Client: My target is the cell division protein SepF from Synechococcaceae: MDLEGTLQAIDDPFWIRPIEVVVVHPGSFSEGCAALVLVREQKTILVDLSQLDEDVAQRVVDFLAGGVFALDGSSERAGDQVFLFAPESVSIQRD

My starting nanobody is: QLQLVESGGGLVQAGGSMRLSCAASGSISGYFVGWHRQAPGKQRELVAAIFEDVTIYDDSVKGRFTISRDNTKNTVYLQMNSLKVEDTAVYYCARVDNDDGPRQYWGQGTQVTVSS

In silico complex, binder last:
Amino acid sequence: MDLEGTLQAIDDPFWIRPIEVVVVHPGSFSEGCAALVLVREQKTILVDLSQLDEDVAQRVVDFLAGGVFALDGSSERAGDQVFLFAPESVSIQRD
Amino acid sequence: QLQLVESGGGLVQAGGSMRLSCAASGSISGYFVGWHRQAPGKQRELVAAIFEDVTIYDDSVKGRFTISRDNTKNTVYLQMNSLKVEDTAVYYCARVDNDDGPRQYWGQGTQVTVSS
């Protein structure tokens, strides 16, 4: 199989898997924890914790950061109460 | 400095059961603690994890493995039932700290071998 034939097949729209970014606004600790499933499914999540009390938000961050790190992913703070969590297949770049 | 020591591994027949223990030299309360495994020639994978009362399992072990902890003993357990040859691996315990971004502390591992 030559690489040019493979690249031709990749250009076909049905061969391309879209990269999903899911924006979540957890209203509880359990909703925050459930978002880890999305990262396990190879989705990047942008988590806005502004609906949560500060102590609950920190527990969610600790859980998601721990889970994402355990899955060889990465995390970055994107704003005051906004965090980005990515699977291993996605790298986060900070400007 | 935190130390994690796994124990309980060994040789077991397929269909059998085994319980792994991870003894920590410090607190596990309030931390993400996970069991990982690495079979020869394969990438290390998360098998199960616990944070507070929330547990997570890989699909391949769900219903067969149970993670639990005893905060008074600073110990995390992995109960493994209905073992398969595919479960053969070195099992590692890890604790994640998230003070200035995630840091992970690892044990030395314990070998689990499941024979047919």
């Amino acid at each position: 199989m030559d690489l040019e034939g493979t690249l031709q097949a990749i250009d076909d729209p049905f061969w391309i898997r879209p990269i999903e970014v899911v924006v979540v606004h957890p209203g509880s600790f359990s909703e925050g924890c459930a978002a880890l499933v999305l990262v396990r499914e190879q989705k990047t999540i942008l988590v806005d914790l502004s609906q949560l009390d500060e102590d609950v938000a920190q527990r969610v961050v600790d859980f998601l950061a721990g889970g994402v790190f355990a899955l060889d992913g990465s995390s970055e703070r994107a704003g005051d109460q906004v965090f980005l969590f990515a699977p291993e297949s996605v790298s986060i770049q900070r400007d | 400095q935190l130390q994690l020591v796994e124990s309980g591994g060994g040789l077991v027949q397929a269909g059998g059961s085994m319980r792994l223990s991870c003894a920590a030299s410090g607190s596990i309360s309030g931390y993400f603690v996970g069991w990982h495994r690495q079979a020869p020639g394969k990438q290390r994978e998360l098998v199960a994890a616990i944070f507070e009362d929330v547990t997570i399992y890989d699909d391949s072990v769900k219903g067969r493995f149970t993670i639990s902890r005893d905060n008074t003993k600073n110990t995390v357990y992995l109960q493994m039932n209905s073992l398969k040859v595919e479960d053969t691996a070195v099992y590692y315990c890890a604790r994640v700290d998230n003070d200035d971004g995630p840091r992970q502390y690892w044990g030395q591992g314990t070998q689990v071998t499941v024979s047919s």

How does it sit?

Consultant: Every structure and binding effect here is a computed, presumably reasonable guess, not a measurement. Numbering runs sequentially along each chain, without an antibody scheme.

The nanobody covers a mostly helical surface. Its CDR1 Phe32 lies on target Phe63, Gly66, Gly67 and Ala70. In CDR2, Phe51, Val54 and Ile56 gather around target Phe63, Glu52 pairs with target Arg59, and Tyr57 makes a backbone hydrogen bond to target Arg40. CDR3's Val96, Pro102 and Gln104 meet target Phe69, while framework His36 and Leu46 touch target Ala70.

Client: Does P102L make the nanobody bind better?

Consultant: No, predicted binding is worse. Pro102 rests against target Phe69, and with leucine no reliable pose emerges. Proline's rigidity may help this version of CDR3 hold its shape.

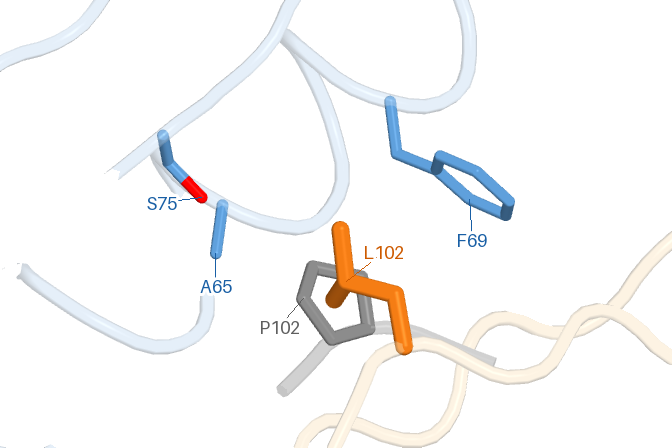
P102L near target Ala65, Phe69 and Ser75, with the old side chain gray, the new one orange and target residues blue. Dashes in these pictures mark polar contacts in a single prediction; the text follows the consensus of the predictions, so the two can differ.

Client: Relative to the baseline, is the V54W, P102K, R103Y variant tighter or looser?

Consultant: Far looser, as modelled, with no dependable placement. Val54 ordinarily contacts target Cys33 and Phe63, Pro102 meets target Phe69, and Arg103 only grazes that ring. Tryptophan may crowd its site, but any of the mutations could be responsible.

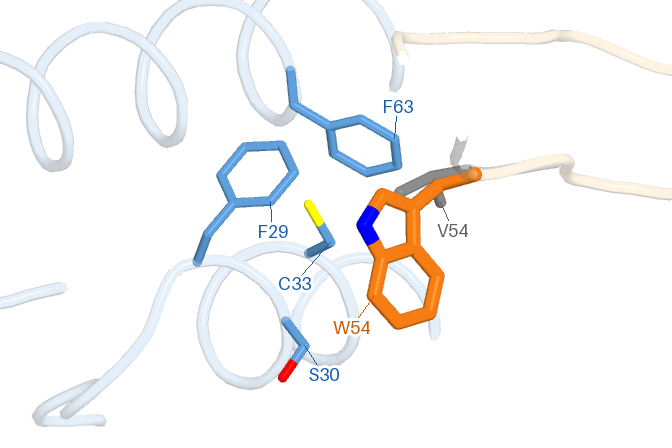
V54W laid onto the earlier pose, beside target Phe29, Cys33 and Phe63.

Client: Would you label I56Y a gain, a loss or neutral?

Consultant: Neutral for predicted binding, so Ile56 stays. Tyrosine trades contact with target Phe63 for packing on target Leu36 and Arg40, and hydrogen-bonds to that arginine. Binder Asp59 also gains a salt bridge to it. The new contacts may merely offset the lost one.

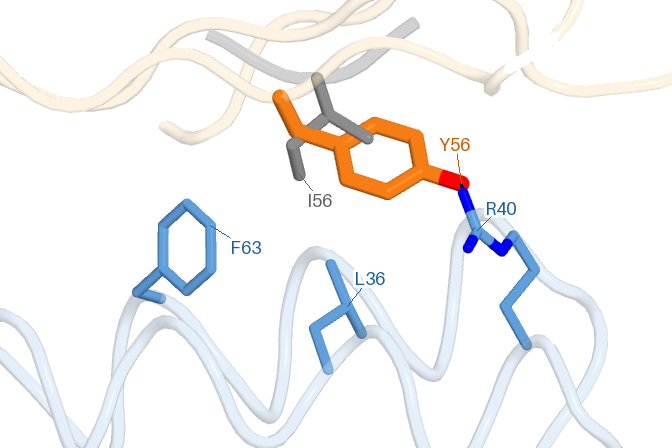
I56Y with target Leu36, Arg40 and Phe63.

Client: Is Q104R likely to harm binding?

Consultant: Yes, it is predicted to. Arginine keeps glutamine's contact with target Phe69 and adds a salt bridge to target Asp72, while binder Ile56 picks up target Leu36. These contacts don't explain the loss.

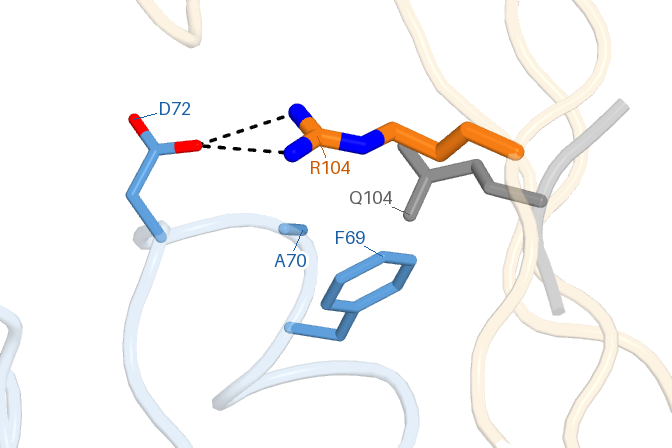
Q104R with target Phe69, Ala70 and Asp72.

Client: Hypothetically, would Q104F make binding worse or better?

Consultant: Much worse, by prediction. Gln104 leans on target Phe69, so another ring sounds compatible, yet the nanobody's placement becomes uncertain. This position may need a flexible side chain with a polar tip.

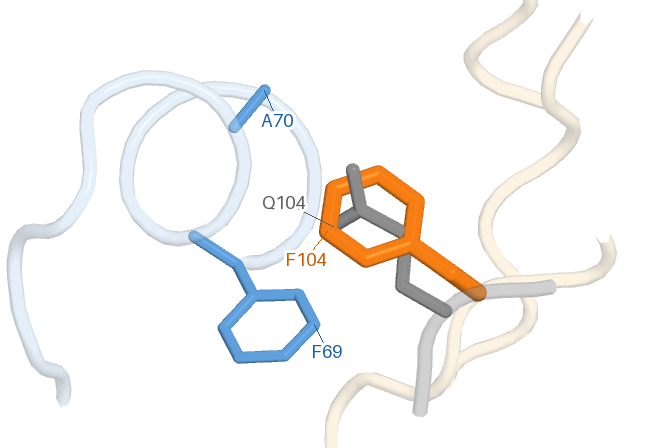
Q104F with target Phe69 and Ala70.

Client: Does F51I improve binding?

Consultant: No, computed binding drops. Phe51 spans target Phe29, Asp62 and Phe63, whereas isoleucine yields no trustworthy pose. A shorter, branched side chain probably cannot replace a flat ring among those aromatics.

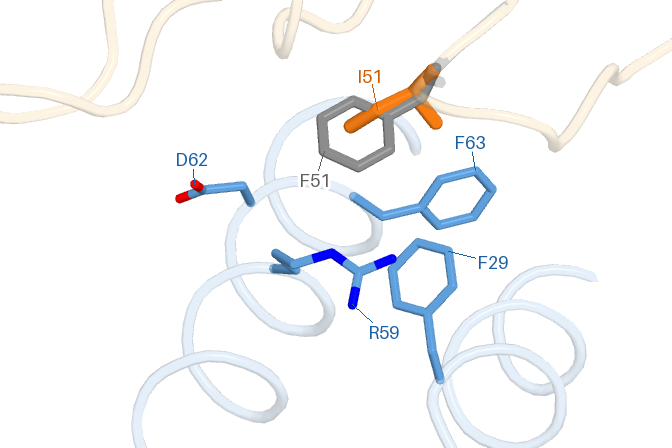
F51I laid onto the earlier pose, near target Phe29, Asp62 and Phe63.

Client: Is the E52T variant tighter or looser than the baseline?

Consultant: Much looser in the prediction, and its pose is unsettled. Glu52 forms a salt bridge with target Arg59, which short, uncharged threonine cannot reproduce. That pairing may help anchor CDR2.

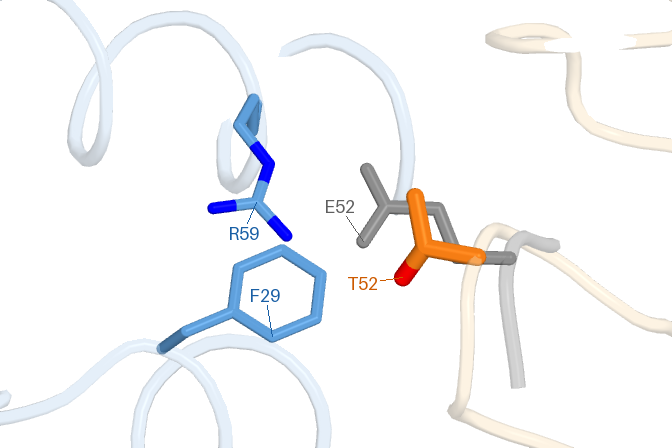
E52T with target Phe29 and Arg59.

Client: Is F32V a gain, a loss or neutral?

Consultant: A large predicted loss, without a clear binding mode. Phe32 covers target Phe63, Gly66, Gly67 and Ala70. Glycines leave a shallow hollow on a helix, and valine is probably too small to fill it.

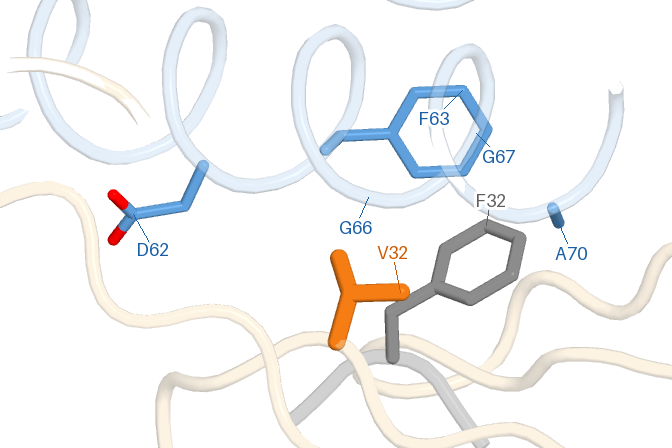
F32V with target Phe63, Gly66, Gly67 and Ala70.

Client: Are F32Y, N98G and P102I together likely to be harmful?

Consultant: Yes, weaker binding is expected, and the pose is doubtful. The variant adds a hydroxyl near the target's glycines and replaces the proline against target Phe69. It also removes Asn98, which brushes target Gln58, Val61, Asp62 and Ala65. A buried hydroxyl or a floppier loop could hurt, but the effects aren't separable.

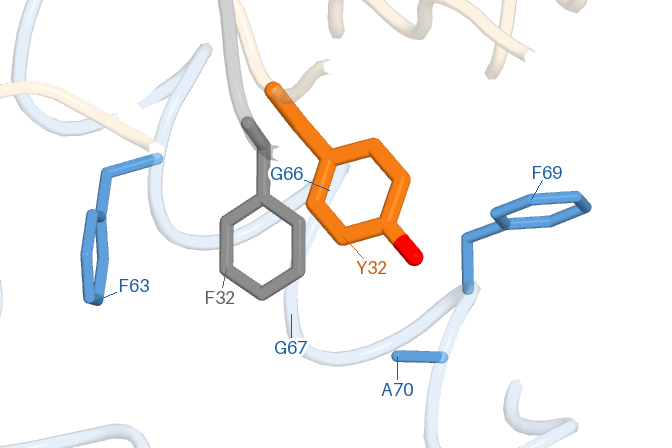
F32Y with target Phe63, Gly66, Gly67 and Ala70.

Client: Would combining V96L, P102I and Q104F make binding worse or better?

Consultant: Far worse, as computed. The original residues all touch target Phe69, with Val96 also on target Gly66, and their replacements give no convincing arrangement. Q104F alone is similarly damaging, so it may suffice to explain this.

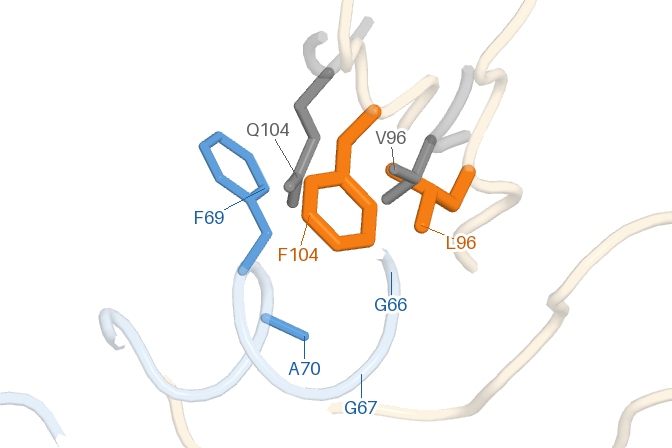
V96L and Q104F with target Gly66, Gly67, Phe69 and Ala70.

Client: Does F51L make it bind better?

Consultant: No, predicted binding falls sharply. Without the ring against target Phe29, Asp62 and Phe63, the nanobody again lacks a reliable pose. Both leucine and isoleucine fall short, suggesting hydrophobicity alone is insufficient here.

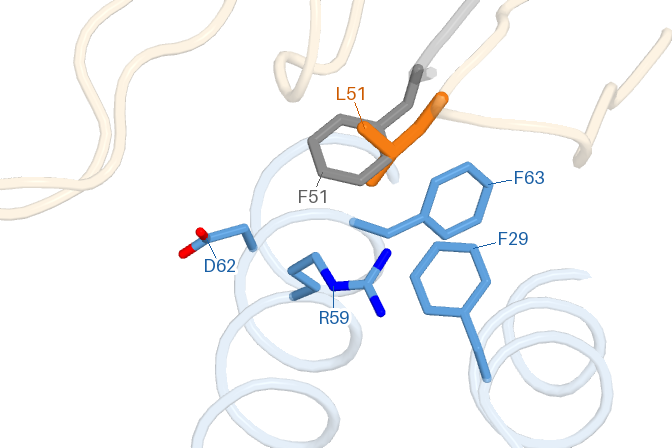
F51L with target Phe29, Asp62 and Phe63.

Client: Against the baseline, is P102Y tighter or looser?

Consultant: Tighter in the prediction, so it becomes the baseline. Tyrosine retains proline's contact with target Phe69, extends across target Ala65 and Asp62, and hydrogen-bonds to that aspartate. Binder Asn98 now rests on the aspartate too, and Gln104 hydrogen-bonds to target Phe69's backbone. A ring with a polar tip seems suited to a nonpolar patch ending in an acid.

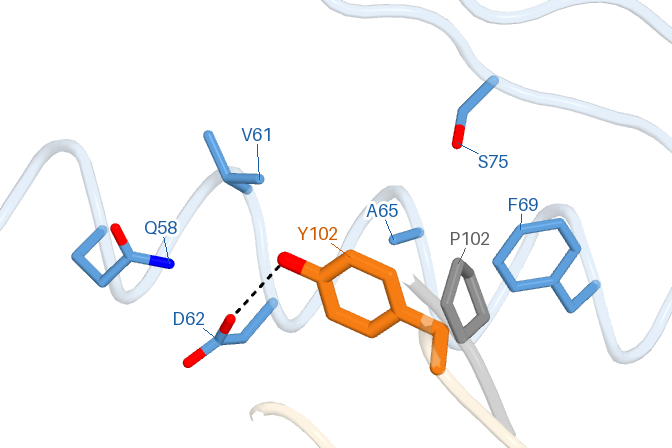
P102Y with target Asp62, Ala65 and Phe69.

Client: How would you label V96Y, Y102L and Q104R together: gain, loss or neutral?

Consultant: A predicted gain, and all three enter the baseline. Where Val96 touches only target Gly66, Tyr96 covers target Gly66, Phe69 and Ala70. Leu102 keeps target Ala65 and Phe69 but gives up target Asp62, on which binder Asn98 also stops packing. Arg104 preserves the hydrogen bond to target Phe69's backbone and leans on that residue.

Tyr96's broader coverage is a plausible cause, though no variant isolates it. Leu102 and Arg104 each hurt in the starting design, so their surroundings may matter.

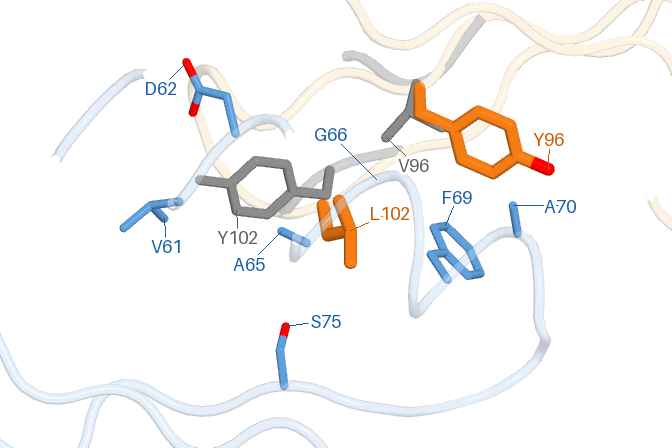
Y102L and V96Y with target Asp62, Ala65, Gly66, Phe69 and Ala70.

Client: Is Y96D likely to be harmful?

Consultant: Yes, severely, according to the prediction, which leaves the pose unresolved. Aspartate removes the ring lying over target Gly66, Phe69 and Ala70, and burying its charge on that nonpolar patch is probably costly.

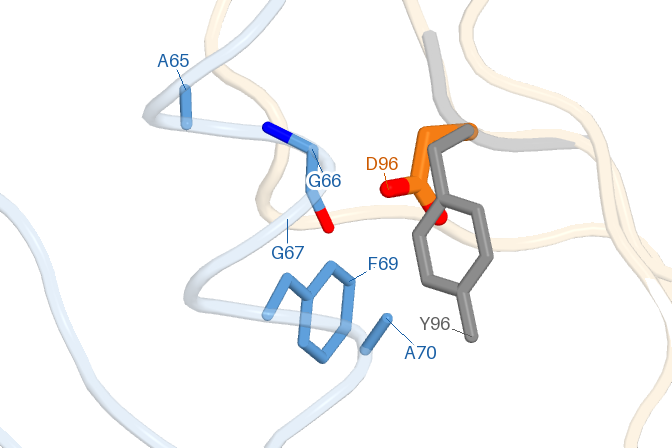
Y96D laid onto the earlier pose, near target Gly66, Phe69 and Ala70.

Client: Hypothetically, would D53V, L102V and R104F together be worse or better?

Consultant: Much worse for modelled binding, with no secure placement. Asp53 has no consistent target contact, but Leu102 meets target Ala65 and Phe69, and Arg104 hydrogen-bonds to the latter's backbone. Valine's shorter reach and phenylalanine's inability to make that bond could both contribute.

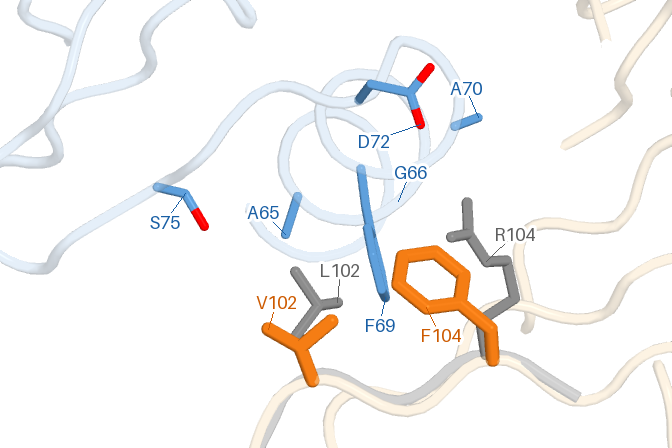
L102V and R104F laid onto the earlier pose, near target Ala65, Phe69 and Asp72.

Client: Does the Y57K, L102F, R103G variant bind better?

Consultant: No, it is predicted to bind far worse, in a different pose. Position 57 swaps its backbone hydrogen bond to target Arg40 for one with target Ser91's backbone. Position 102 leaves target Ala65 and Phe69 for target Thr6, and Gly103 loses arginine's glancing touch on target Phe69. These contacts reflect relocation and don't reveal which mutation causes it.

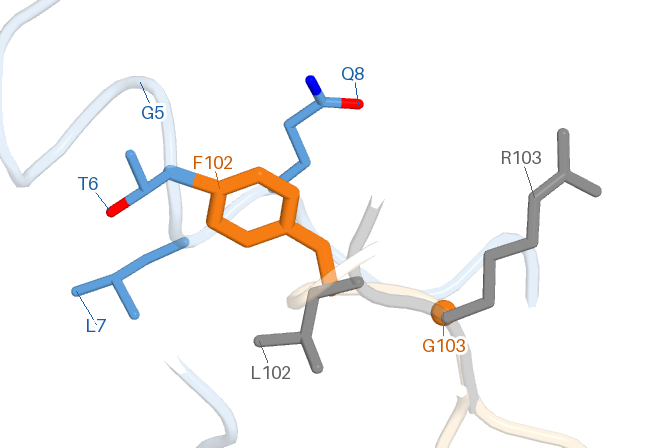
L102F and R103G, with the old binder laid onto the new pose, near target Gly5, Thr6, Leu7 and Gln8.

Client: Is N98I tighter or looser than the baseline?

Consultant: Far looser, as computed. Asn98 hydrogen-bonds to target Asp62, while isoleucine merely presses against target Asp62 and Ala65. Binder Phe51, Tyr96 and Leu102 lose contact with target Phe29, Gly66 and Ala65, respectively, although Arg104 gains a salt bridge to target Asp72. The hydrogen bond may keep the wider interface aligned.

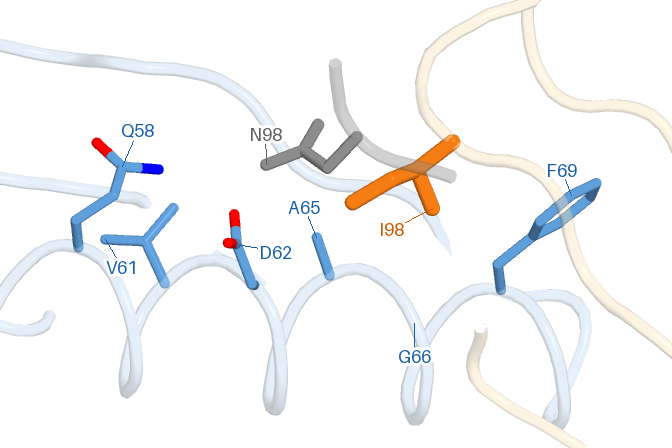
N98I with target Gln58, Val61, Asp62 and Ala65.

Client: Gain, loss or neutral for I56L?

Consultant: A gain in predicted binding, and it joins the baseline. The side chain's contact shifts from target Phe63 to target Leu36. Tyrosine reaches that residue too, without benefit in the starting design, so leucine's particular shape may fit better.

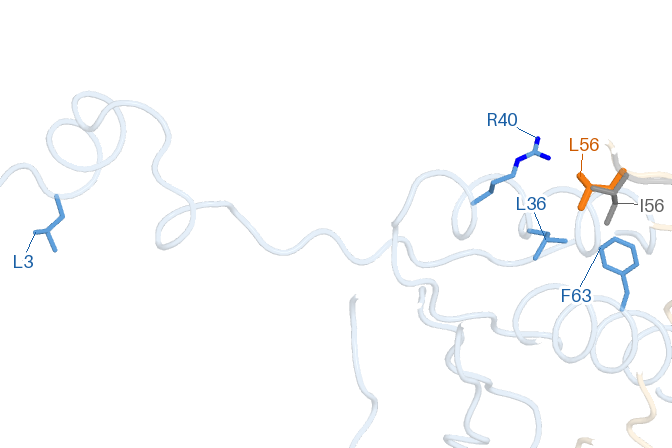
I56L with target Leu36, Arg40 and Phe63.

Client: Is R104F likely to harm binding?

Consultant: Yes, a large loss is predicted. Arg104 lies along target Phe69, and phenylalanine again leaves the pose uncertain, supporting a preference for something flexible and polar here.

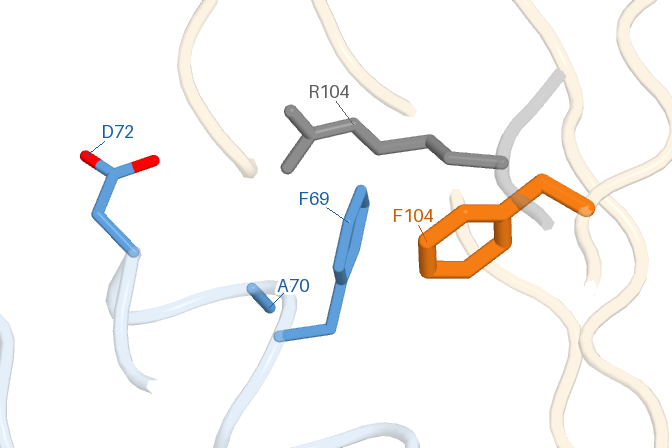
R104F with target Phe69, Ala70 and Asp72.

Client: Which design comes out best overall?

Consultant: The one carrying I56L, V96Y, P102L and Q104R. It is predicted to bind far better than the start, with a confidently modelled interface: QLQLVESGGGLVQAGGSMRLSCAASGSISGYFVGWHRQAPGKQRELVAAIFEDVTLYDDSVKGRFTISRDNTKNTVYLQMNSLKVEDTAVYYCARYDNDDGLRRYWGQGTQVTVSS

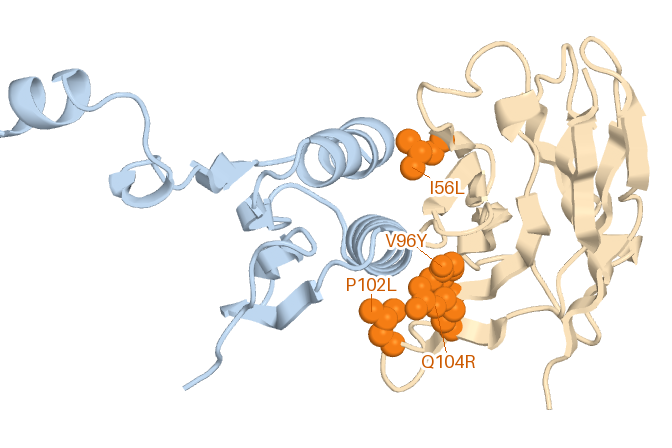
The final complex, with the target pale blue, the binder pale orange and side chains changed from the start as orange spheres.

Client: What does this target want from a binder?

Consultant: The predictions favor aromatic rings on its nonpolar helical face: binder Phe32 and Tyr96 over target Gly66 and Ala70, and Phe51 against target Phe29 and Phe63. Around these, they favor Leu56 against target Leu36, and a residue at 102 that spans target Ala65 and Phe69, either tyrosine or, alongside Tyr96 and Arg104, leucine. They also favor keeping polar partners, with binder Glu52 for target Arg59 and binder Asn98 for target Asp62.

They argue against aliphatic replacements at binder positions 32 and 51, aspartate at 96, isoleucine at 98 and phenylalanine at 104. Extra contacts alone aren't enough: both variants that gain a salt bridge to target Asp72 are predicted to bind worse.